Side-chain choices for a nanobody against quinol monooxygenase YgiN

This site on the bacterial quinol monooxygenase YgiN is chemically mixed. Greasy side chains sit among acids, arginines and exposed loop backbone, so a binder has to cover nonpolar surface while compensating the polar groups it takes away from water. All structures and binding effects here are predictions from evaluating modelled interfaces, not measurements.

Target sequence: MLDTLSPTTARPSRPLAVPPVATAVPGVIELRQYTLHPGRRDELITLFEREFIETQEAAGMHLLGQFRDLDDPDRFVWLRGFADMATRREALARFYQGQAWRANRDAANATMIDSDNVLLLQPAHPGPGLRVSAPPPAMDAAAPEQARVVICLHHFDAPVSQEWRDHFEQIQRPWLEEMQARVLGTLVSSTAPNDYAALPVREGEHVFACLLQFADEATHERCDRQLQAAWRIGAQPHRTELLRLAPTARSRMGRDPRPGGEA

Starting nanobody (VHH): EVQLLESGGGEVQPGGSLRLSCAASGFWIYMVTMSWYRQAPGKQREWVSHIFLSGGTEYAESVKGRFTISRDNAKNTLYLQMSSLRAEDTAVYYCARVGRYRRTPNDVWGQGTLVTVKP

Here is the predicted structure of the unmutated complex.
């Protein structure tokens, strides 16, 4: 018995010291890729999952997912979301000027070569947002060992065309789903300037991102070569990247997609 | 706004020492890789040193053992301690925030400070 479930404290009516976690669908998403010193990735993941999930959410962010890069053992990939750019600025200020970050920043930074590989993104269309579990998995959650996520990044020389976006929805999505690649969401580069200069982001890029989930490693491996297919429609991407990822234990994205399971 | 301001340049005899400073504003130097570059008259700008988020450092071969990069995170200030200076070290020295994955347009440069090593 921890202590204090007296009748007089059953009501959680105290004012929040920080703004409430936003419940709106994120309009701004950061895709973040950290390069770590060799052998230090799991150290960072342990620290992150202990100290930075709840504290970032209390500051007003959505912690959407965290991943190990399967092609680069020294790469940590994660996503956070915000309702809009103004909310992003305020949430970042609260977190990075707050006690959780100040207490842990030296330990976090000791693992890192860089942390400024950040794409600022937004949903590609006004449809349903990214699907995530409502709370983050618990501190003692088992790692989802077979879960696989791929983020396909298509880089263009100009803003992502409506023709590409329409083709994705009409042709590419059904094709991916027939291969058992579940589309978790689609994002494009934000056109908003970075209004939190303390943390740099990549600007001036034109990216279409597609986030895919596979039930297991075997399903992903059967599809992997076909995920590299080039489409011949209008302007072509000048580069395509595939981020091959495994979710960490507390990631909201990429978790076990049981048959008929909860969405 | 993001700014970098170098100071500490000047004239020095061969074998002498100087310490350059770079005051940063608008961002935290402990959150990014910080670098020193230099440009001698009539030459292209060249990399001198950088310091990673972790505090790990790297140096160009031409300065290794003679120059030391450091930072004071509380003052948000980057330093370059230069010793055993030679005539070929004469250059304008620039403090920079330069990304490893992409150099521009996210790069930030100071205006530079002149170091002259007299023959």
């Amino acid at each position: 018995m921890l202590d204090t479930l007296s009748p007089t404290t059953a009501r959680p009516s105290r004012p929040l010291a920080v703004p409430p976690v936003a419940t709106a669908v994120p309009g701004v998403i950061e895709l973040r890729q950290y390069t770590l010193h060799p052998g230090r990735r799991d150290e960072l993941i342990t620290l992150f999952e202990r100290e930075f999930i709840e504290t970032q959410e209390a500051a007003g962010m959505h912690l959407l997912g965290q991943f190990r890069d399967l092609d680069d053992p020294d790469r940590f990939v994660w996503l956070r979301g915000f309702a809009d750019m103004a909310t992003r600025r305020e949430a970042l200020a609260r977190f990075y000027q707050g006690q959780a970050w100040r207490a842990n920043r030296d330990a976090a930074n000791a693992t890192m070569i860089d942390s400024d590989n950040v794409l600022l993104l937004q949903p590609a269309h006004p449809g349903p947002g990214l699907r995530v579990s409502a709370p983050p998995p618990a501190m003692d959650a088992a790692a989802p060992e077979q879960a696989r996520v791929v983020i396909c990044l298509h880089h263009f020389d100009a803003p992502v065309s409506q023709e590409w976006r329409d083709h994705f929805e009409q042709i590419q999505r059904p094709w991916l789903e027939e291969m058992q690649a579940r589309v978790l969401g689609t994002l494009v580069s934000s056109t908003a300037p970075n209004d939190y200069a303390a943390l740099p982001v990549r600007e001036g890029e034109h990216v279409f991102a597609c986030l895919l989930q596979f039930a297991d490693e075997a399903t992903h491996e059967r599809c992997d070569r076909q995920l590299q297919a080039a489409w011949r429609i209008g302007a072509q991407p000048h580069r395509t990247e595939l981020l091959r990822l495994a979710p960490t234990a507390r990631s909201r994205m990429g978790r076990d997609p049981r048959p008929g399971g909860e969405a | 706004e993001v700014q970098l301001l170098e100071s500490g340049g000047g004239e020095v005899q061969p074998g002498g020492s100087l310490r350059l400073s770079c005051a940063a504003s608008g961002f935290w130097i402990y959150m990014v890789t910080m670098s020193w570059y230099r440009q001698a008259p009539g030459k292209q700008r060249e990399w001198v040193s950088h310091i990673f988020l972790s505090g790990g450092t790297e140096y160009a071969e031409s300065v290794k053992g003679r120059f030391t990069i450091s930072r004071d995170n509380a003052k948000n200030t980057l330093y370059l301690q230069m010793s055993s200076l030679r005539a070929e070290d004469t250059a304008v020295y620039y403090c920079a925030r330069v990304g490893r994955y992409r150099r521009t347009p996210n790069d930030v440069w100071g205006q530079g400070t002149l170091v002259t090593v007299k023959p």

Numbering is sequential along each chain and follows no antibody scheme. At the start, the binder's CDR1 meets helical target residues, including Trp101 and Arg105, and the loop around Ala198. CDR2 lies against target His37 and the stretch from Asn109 to Asp114, while CDR3 reaches target Asp114, Asn117 and Pro200 to Arg202. Each design is compared with the parent sequence, meaning the best one so far.

Design 1. Swapped into the parent sequence, Ser54Thr severely impairs predicted binding. In CDR2, Ser54 hydrogen bonds to target His37, nestles against His37 and Ala110, and pairs its backbone with that of Met112. With threonine, the binder has no reliable modelled placement. The hydroxyl is retained, so the added methyl branch is the likely difficulty.

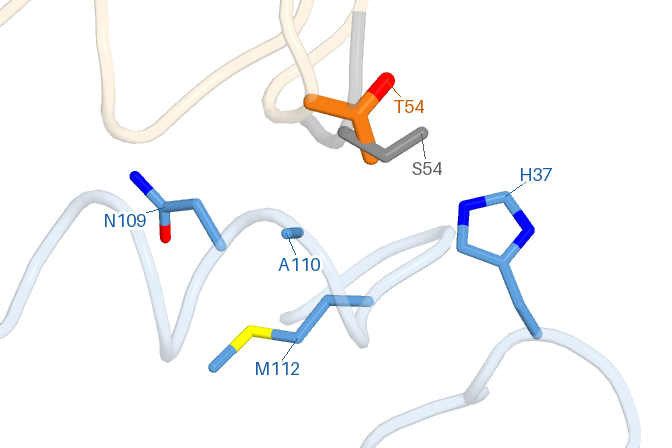
Ser54Thr beside target His37, Asn109, Ala110 and Met112, with the old side chain gray, the new one orange and target residues blue. The close-ups each come from a single predicted structure, whose polar contacts are dashed; the text goes by what most predictions agree on, which may be fewer bonds.

Design 2. With Ser54Glu, the binder is expected to bind far less avidly. No trustworthy pose emerges, so there are no new contacts to compare with those of serine. A long, charged side chain plausibly cannot fit beside target His37 and Ala110.

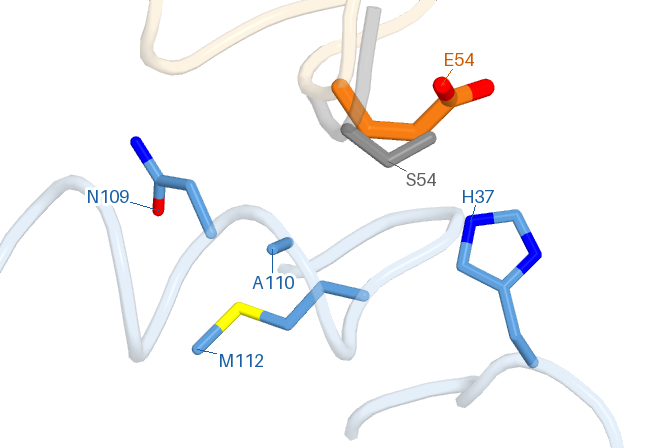
Ser54Glu with target His37, Asn109, Ala110 and Met112.

Design 3. If we introduce Met31Phe, what we see in the model is much looser binding. This CDR1 methionine rests on target Trp101, and phenylalanine reaches Tyr96 and Leu199 as well. Elsewhere, however, binder Leu53 leaves target Asn109, and binder Asn106 loses its hydrogen bond to the target Val201 backbone. The rigid ring may gain its local packing by shifting the other loops.

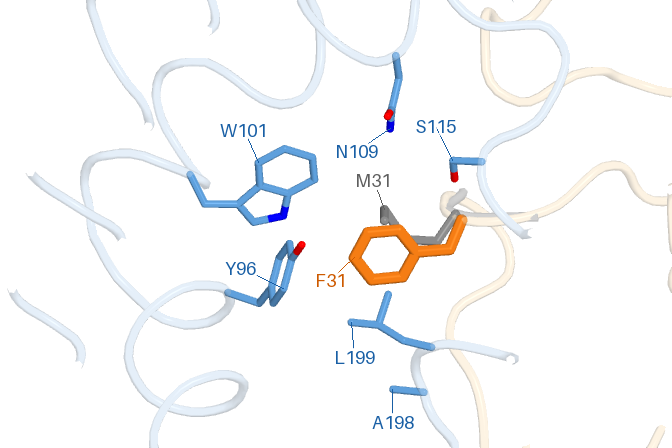
Met31Phe among target Tyr96, Trp101, Asn109 and Leu199.

Design 4. Ser54Asp is predicted to be highly detrimental relative to the parent sequence. Aspartate still hydrogen bonds to target His37 and touches Ala110, but the packing against His37 and the backbone pairing with Met112 are gone. Keeping a polar link is apparently not enough if the loop cannot sit as closely.

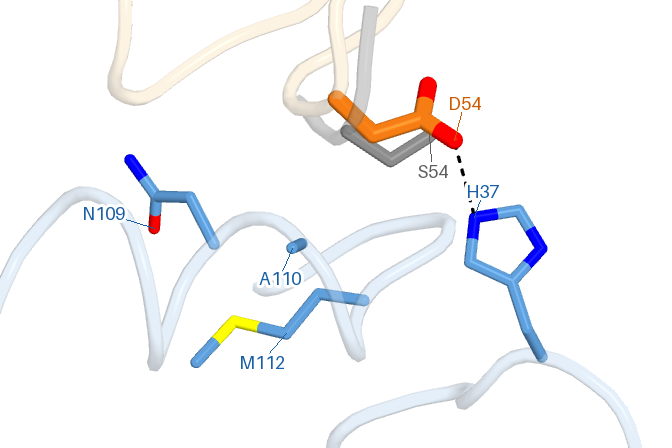
Ser54Asp near target His37, Asn109, Ala110 and Met112.

Design 5. The Tyr101Asp variant shows greatly reduced computed binding. Binder Tyr101, in CDR3, lies against target Asn117 and Arg202, whereas aspartate finds no lasting partner. Binder Ser54 also loses its backbone bond to target Met112. An acid near an arginine may look attractive, but the reach and broad face of the ring seem to matter more.

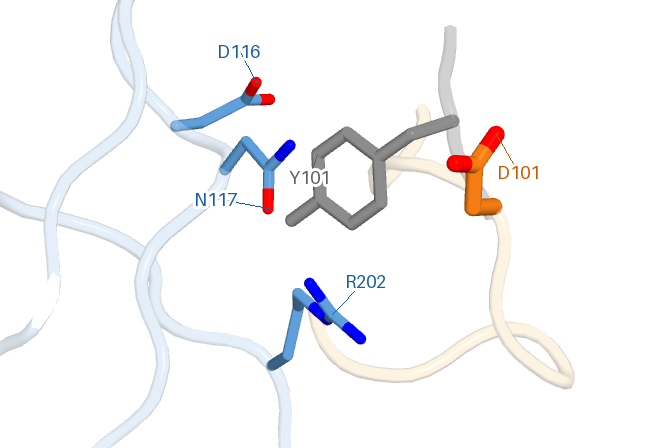
Tyr101Asp with target Asp116, Asn117 and Arg202.

Design 6. Carrying Ser54Ile, the binder forms a predicted interaction far weaker than that of the parent sequence, and its position on the target is uncertain. Isoleucine branches like threonine and also lacks a hydroxyl to offer target His37. This again suggests a spot with room only for something very small.

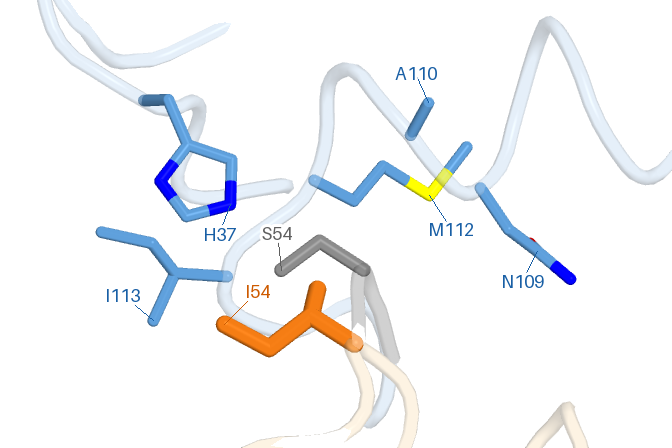
Ser54Ile alongside target His37, Ala110, Met112 and Ile113.

Design 7. Placed in the parent sequence, Phe27Trp impairs modelled binding. In CDR1, Phe27 sits against target Ala198, while the larger indole only grazes Ala197 and Ala198. Binder Trp28 loses target Tyr96, and binder Ser54 loses its packing on target His37 and its backbone bond to Met112. The extra bulk probably unsettles how the binder is seated.

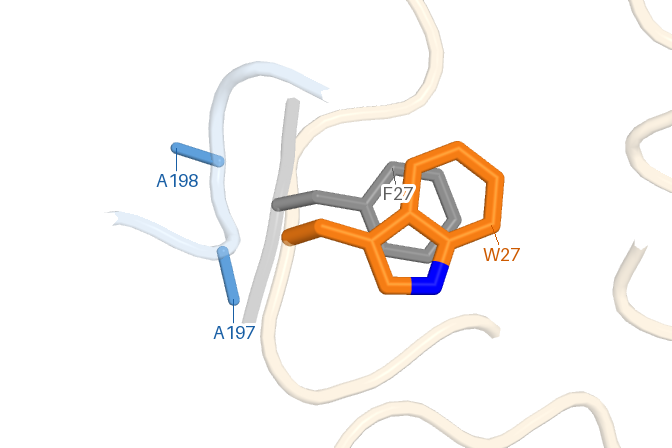
Phe27Trp next to target Ala197 and Ala198.

Design 8. With Met31Tyr + Tyr101Thr, the binder is predicted to bind much less avidly. The original residues contact target Trp101 from CDR1 and target Asn117 and Arg202 from CDR3, but the variant cannot be placed dependably. Designs 3 and 5 make both mutations suspect, though their effects cannot be separated here.

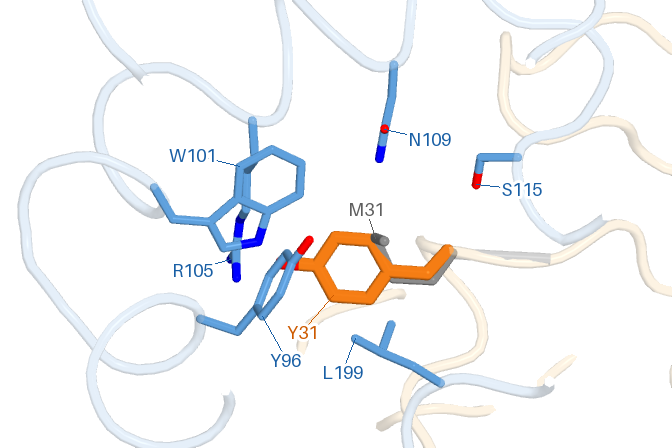
Met31Tyr, with the variant overlaid on the parent's pose, near target Tyr96, Trp101, Arg105 and Leu199.

Design 9. If we introduce Tyr30Asp + Gly99His, the prediction is tighter binding. In CDR1, Tyr30 packs against and hydrogen bonds to target Arg105. Aspartate makes a salt bridge instead, keeps the backbone hydrogen bond to target Asn109 and adds a side-chain bond to it, despite the like charge of target Asp106 nearby. In CDR3, Gly99 hardly reaches target Asp116, whereas histidine bonds to its backbone and packs against Asp116, Pro200 and Arg202. Binder Val2 and Arg97 also pick up target Ala197. Charge pairing and gap filling could both contribute, and neither is tested alone. Both mutations join the parent sequence.

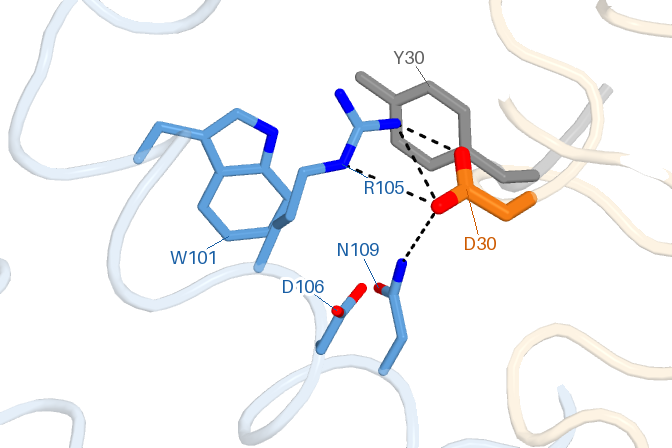
Tyr30Asp with target Trp101, Arg105, Asp106 and Asn109.

Design 10. Met31Val is expected to be strongly detrimental to binding. In the current parent, methionine touches target Tyr96 and Trp101, but valine reaches only Leu199. Binder Val2 comes off target Ala197, and binder His99 off target Pro200. Taken with the aromatic replacements, this suggests that the position needs both length and flexibility.

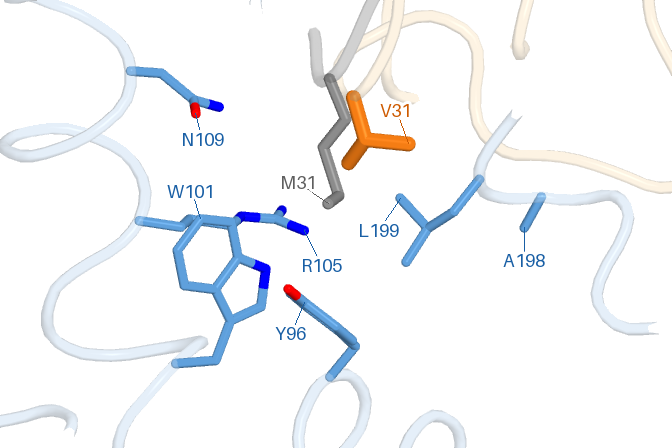
Met31Val among target Tyr96, Trp101, Ala198 and Leu199.

Design 11. The Arg102Ser variant shows improved predicted binding. This CDR3 arginine hydrogen bonds to the backbone of target Gly204, while serine merely brushes target Arg202. The gains appear next door, where binder Tyr101 now hydrogen bonds to target Thr35 and Asp114 and packs against Asp114, giving up a hydrogen bond to Asn117. Binder Asn106 also loses its bond to target Val201. Removing a bulky cation near target Arg202 may let the loop settle more favorably. Ser102 is carried forward.

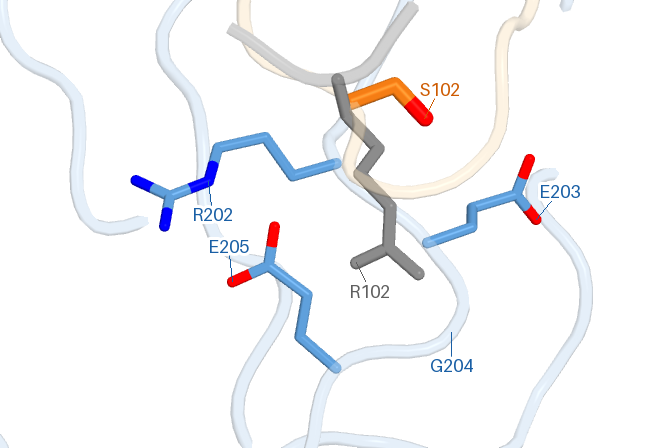
Arg102Ser beside target Arg202, Glu203, Gly204 and Glu205.

Design 12. Carrying Thr33Val, the binder forms a stronger modelled interaction than the parent sequence does. Thr33 in CDR1 only skims target Ile113. Valine, similar in shape but with a methyl replacing the hydroxyl, packs against target Asp114. New hydrogen bonds also link binder Leu53 to the target Ile113 backbone, and binder Ser102 and Arg103 to the target Glu203 backbone. The benefit may therefore lie partly in how the neighboring loops sit. Val33 is kept.

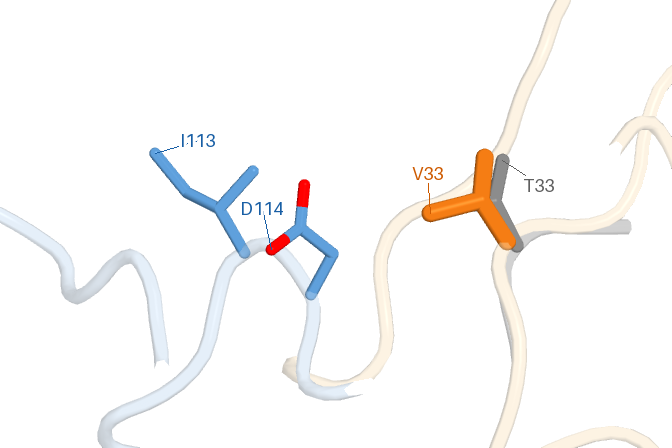
Thr33Val with target Ile113 and Asp114.

Design 13. Swapped into the parent sequence, Leu53Pro + Asn106Thr impairs predicted binding. In CDR2, Leu53 contacts target Asn109, Met112 and Asp114 and pairs its backbone with Ile113. Proline, which has no backbone NH, keeps only Asn109. In CDR3, Asn106 is again bonded to the target Val201 backbone in this parent, but threonine makes no consistent contact. Binder Ser102 and Arg103 also release the target Glu203 backbone. Either mutation could be responsible.

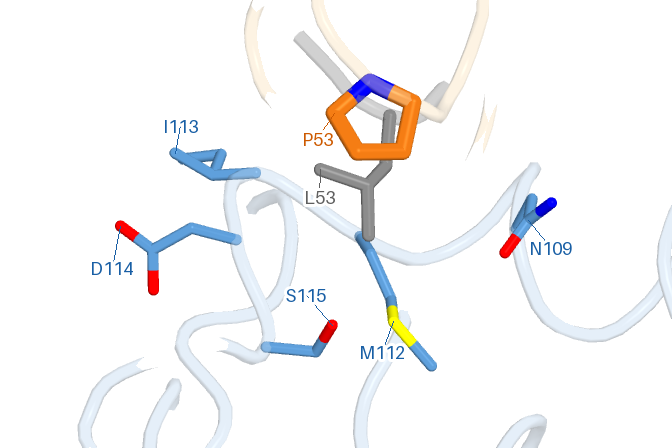
Leu53Pro near target Asn109, Met112, Ile113 and Asp114.

Design 14. With Leu53Phe, the binder is expected to bind far less avidly. The ring spreads along target Met112 to Ser115, but loses leucine's contact with Asn109 and backbone pairing with Ile113. Bonds from binder Ser54 to target Met112, and from binder Ser102 and Arg103 to target Glu203, disappear too. A larger side chain seems to hold the backbones apart.

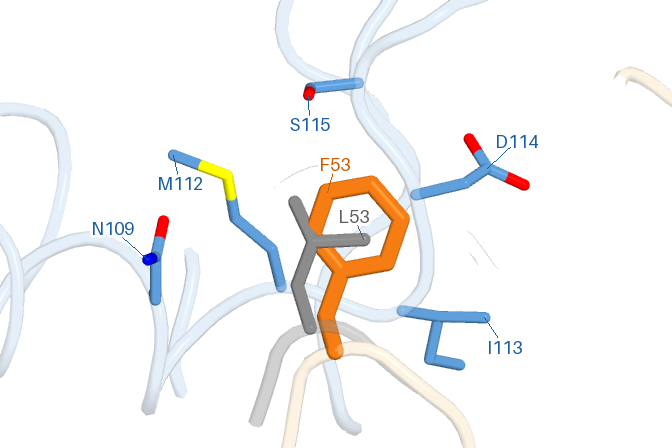
Leu53Phe alongside target Asn109 and Met112 to Ser115.

Design 15. If we introduce Leu53Trp + Arg103Asn, we see much looser computed binding. Tryptophan extends leucine's contacts as far as target Asp116 and hydrogen bonds to Ser115, yet forfeits the backbone bond to Ile113. In CDR3, Arg103 has a salt bridge to target Asp157, backbone pairing with Glu203 and packing against Gly204, none of which asparagine maintains. Binder Thr104 also leaves target Glu203, and binder Ser54 stops packing on target His37. Both mutations plausibly cost something, in unknown shares.

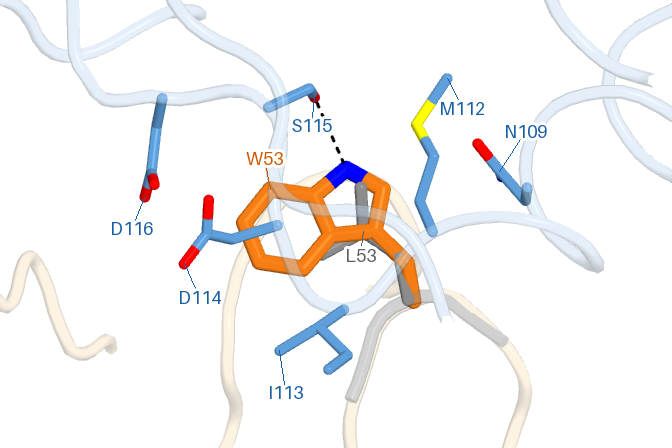
Leu53Trp with target Asn109 and Met112 to Asp116.

Design 16. Carrying Asp30Asn + Ser54Arg, the binder forms a far weaker predicted interaction than the parent sequence does. No credible pose is available, so the explanation rests on chemistry. Asparagine lacks the charge for a salt bridge with target Arg105, and arginine is very large for a position whose backbone pairs with target Asn109 and Met112. The earlier Ser54 variants suggest that arginine could suffice for the loss, leaving the effect of Asp30Asn unknown.

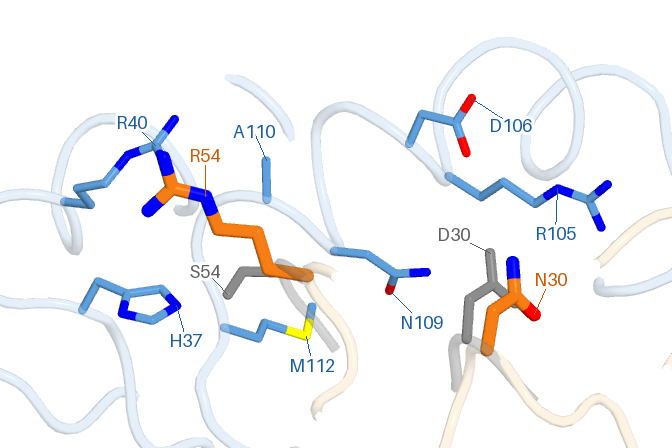
Ser54Arg and Asp30Asn with target His37, Arg40, Arg105, Asp106, Asn109 and Met112.

The best overall is design 12, which carries Tyr30Asp + Thr33Val + Gly99His + Arg102Ser and is predicted to bind far better than the starting nanobody.

Final sequence: EVQLLESGGGEVQPGGSLRLSCAASGFWIDMVVMSWYRQAPGKQREWVSHIFLSGGTEYAESVKGRFTISRDNAKNTLYLQMSSLRAEDTAVYYCARVHRYSRTPNDVWGQGTLVTVKP

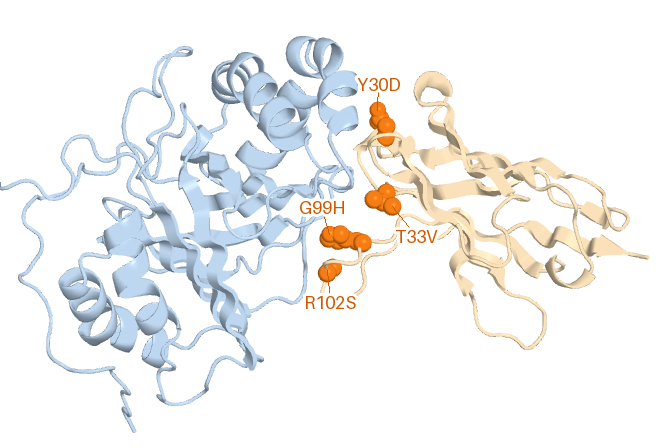
The whole final complex, with the target pale blue, the binder pale orange and side chains that differ from the start as orange spheres.

In CDR1, the predictions favor Phe27 and Trp28 against target Ala198, a flexible Met31 against target Tyr96 and Trp101, and a small nonpolar Val33. An acid at binder position 30, facing target Arg105, is favored in combination with His99 in CDR3. In CDR2, they favor a medium aliphatic Leu53 and a tiny polar Ser54, which lie backbone to backbone with the target around Met112 and Ile113.

In CDR3, the favored arrangement has an aromatic Tyr101 followed by a small, neutral Ser102. Binder Arg100 and Arg103 pair with target Asp114 and Asp157, respectively, though neither is tested alone, and the loop hydrogen bonds along the target backbone at Val201 and Glu203.

The predictions argue against enlarging binder Ser54, putting rings at positions 31 or 53, shortening Met31 or Tyr101, and using tryptophan at position 27. On this target, they disfavor extra side-chain contact that comes at the expense of backbone hydrogen bonds.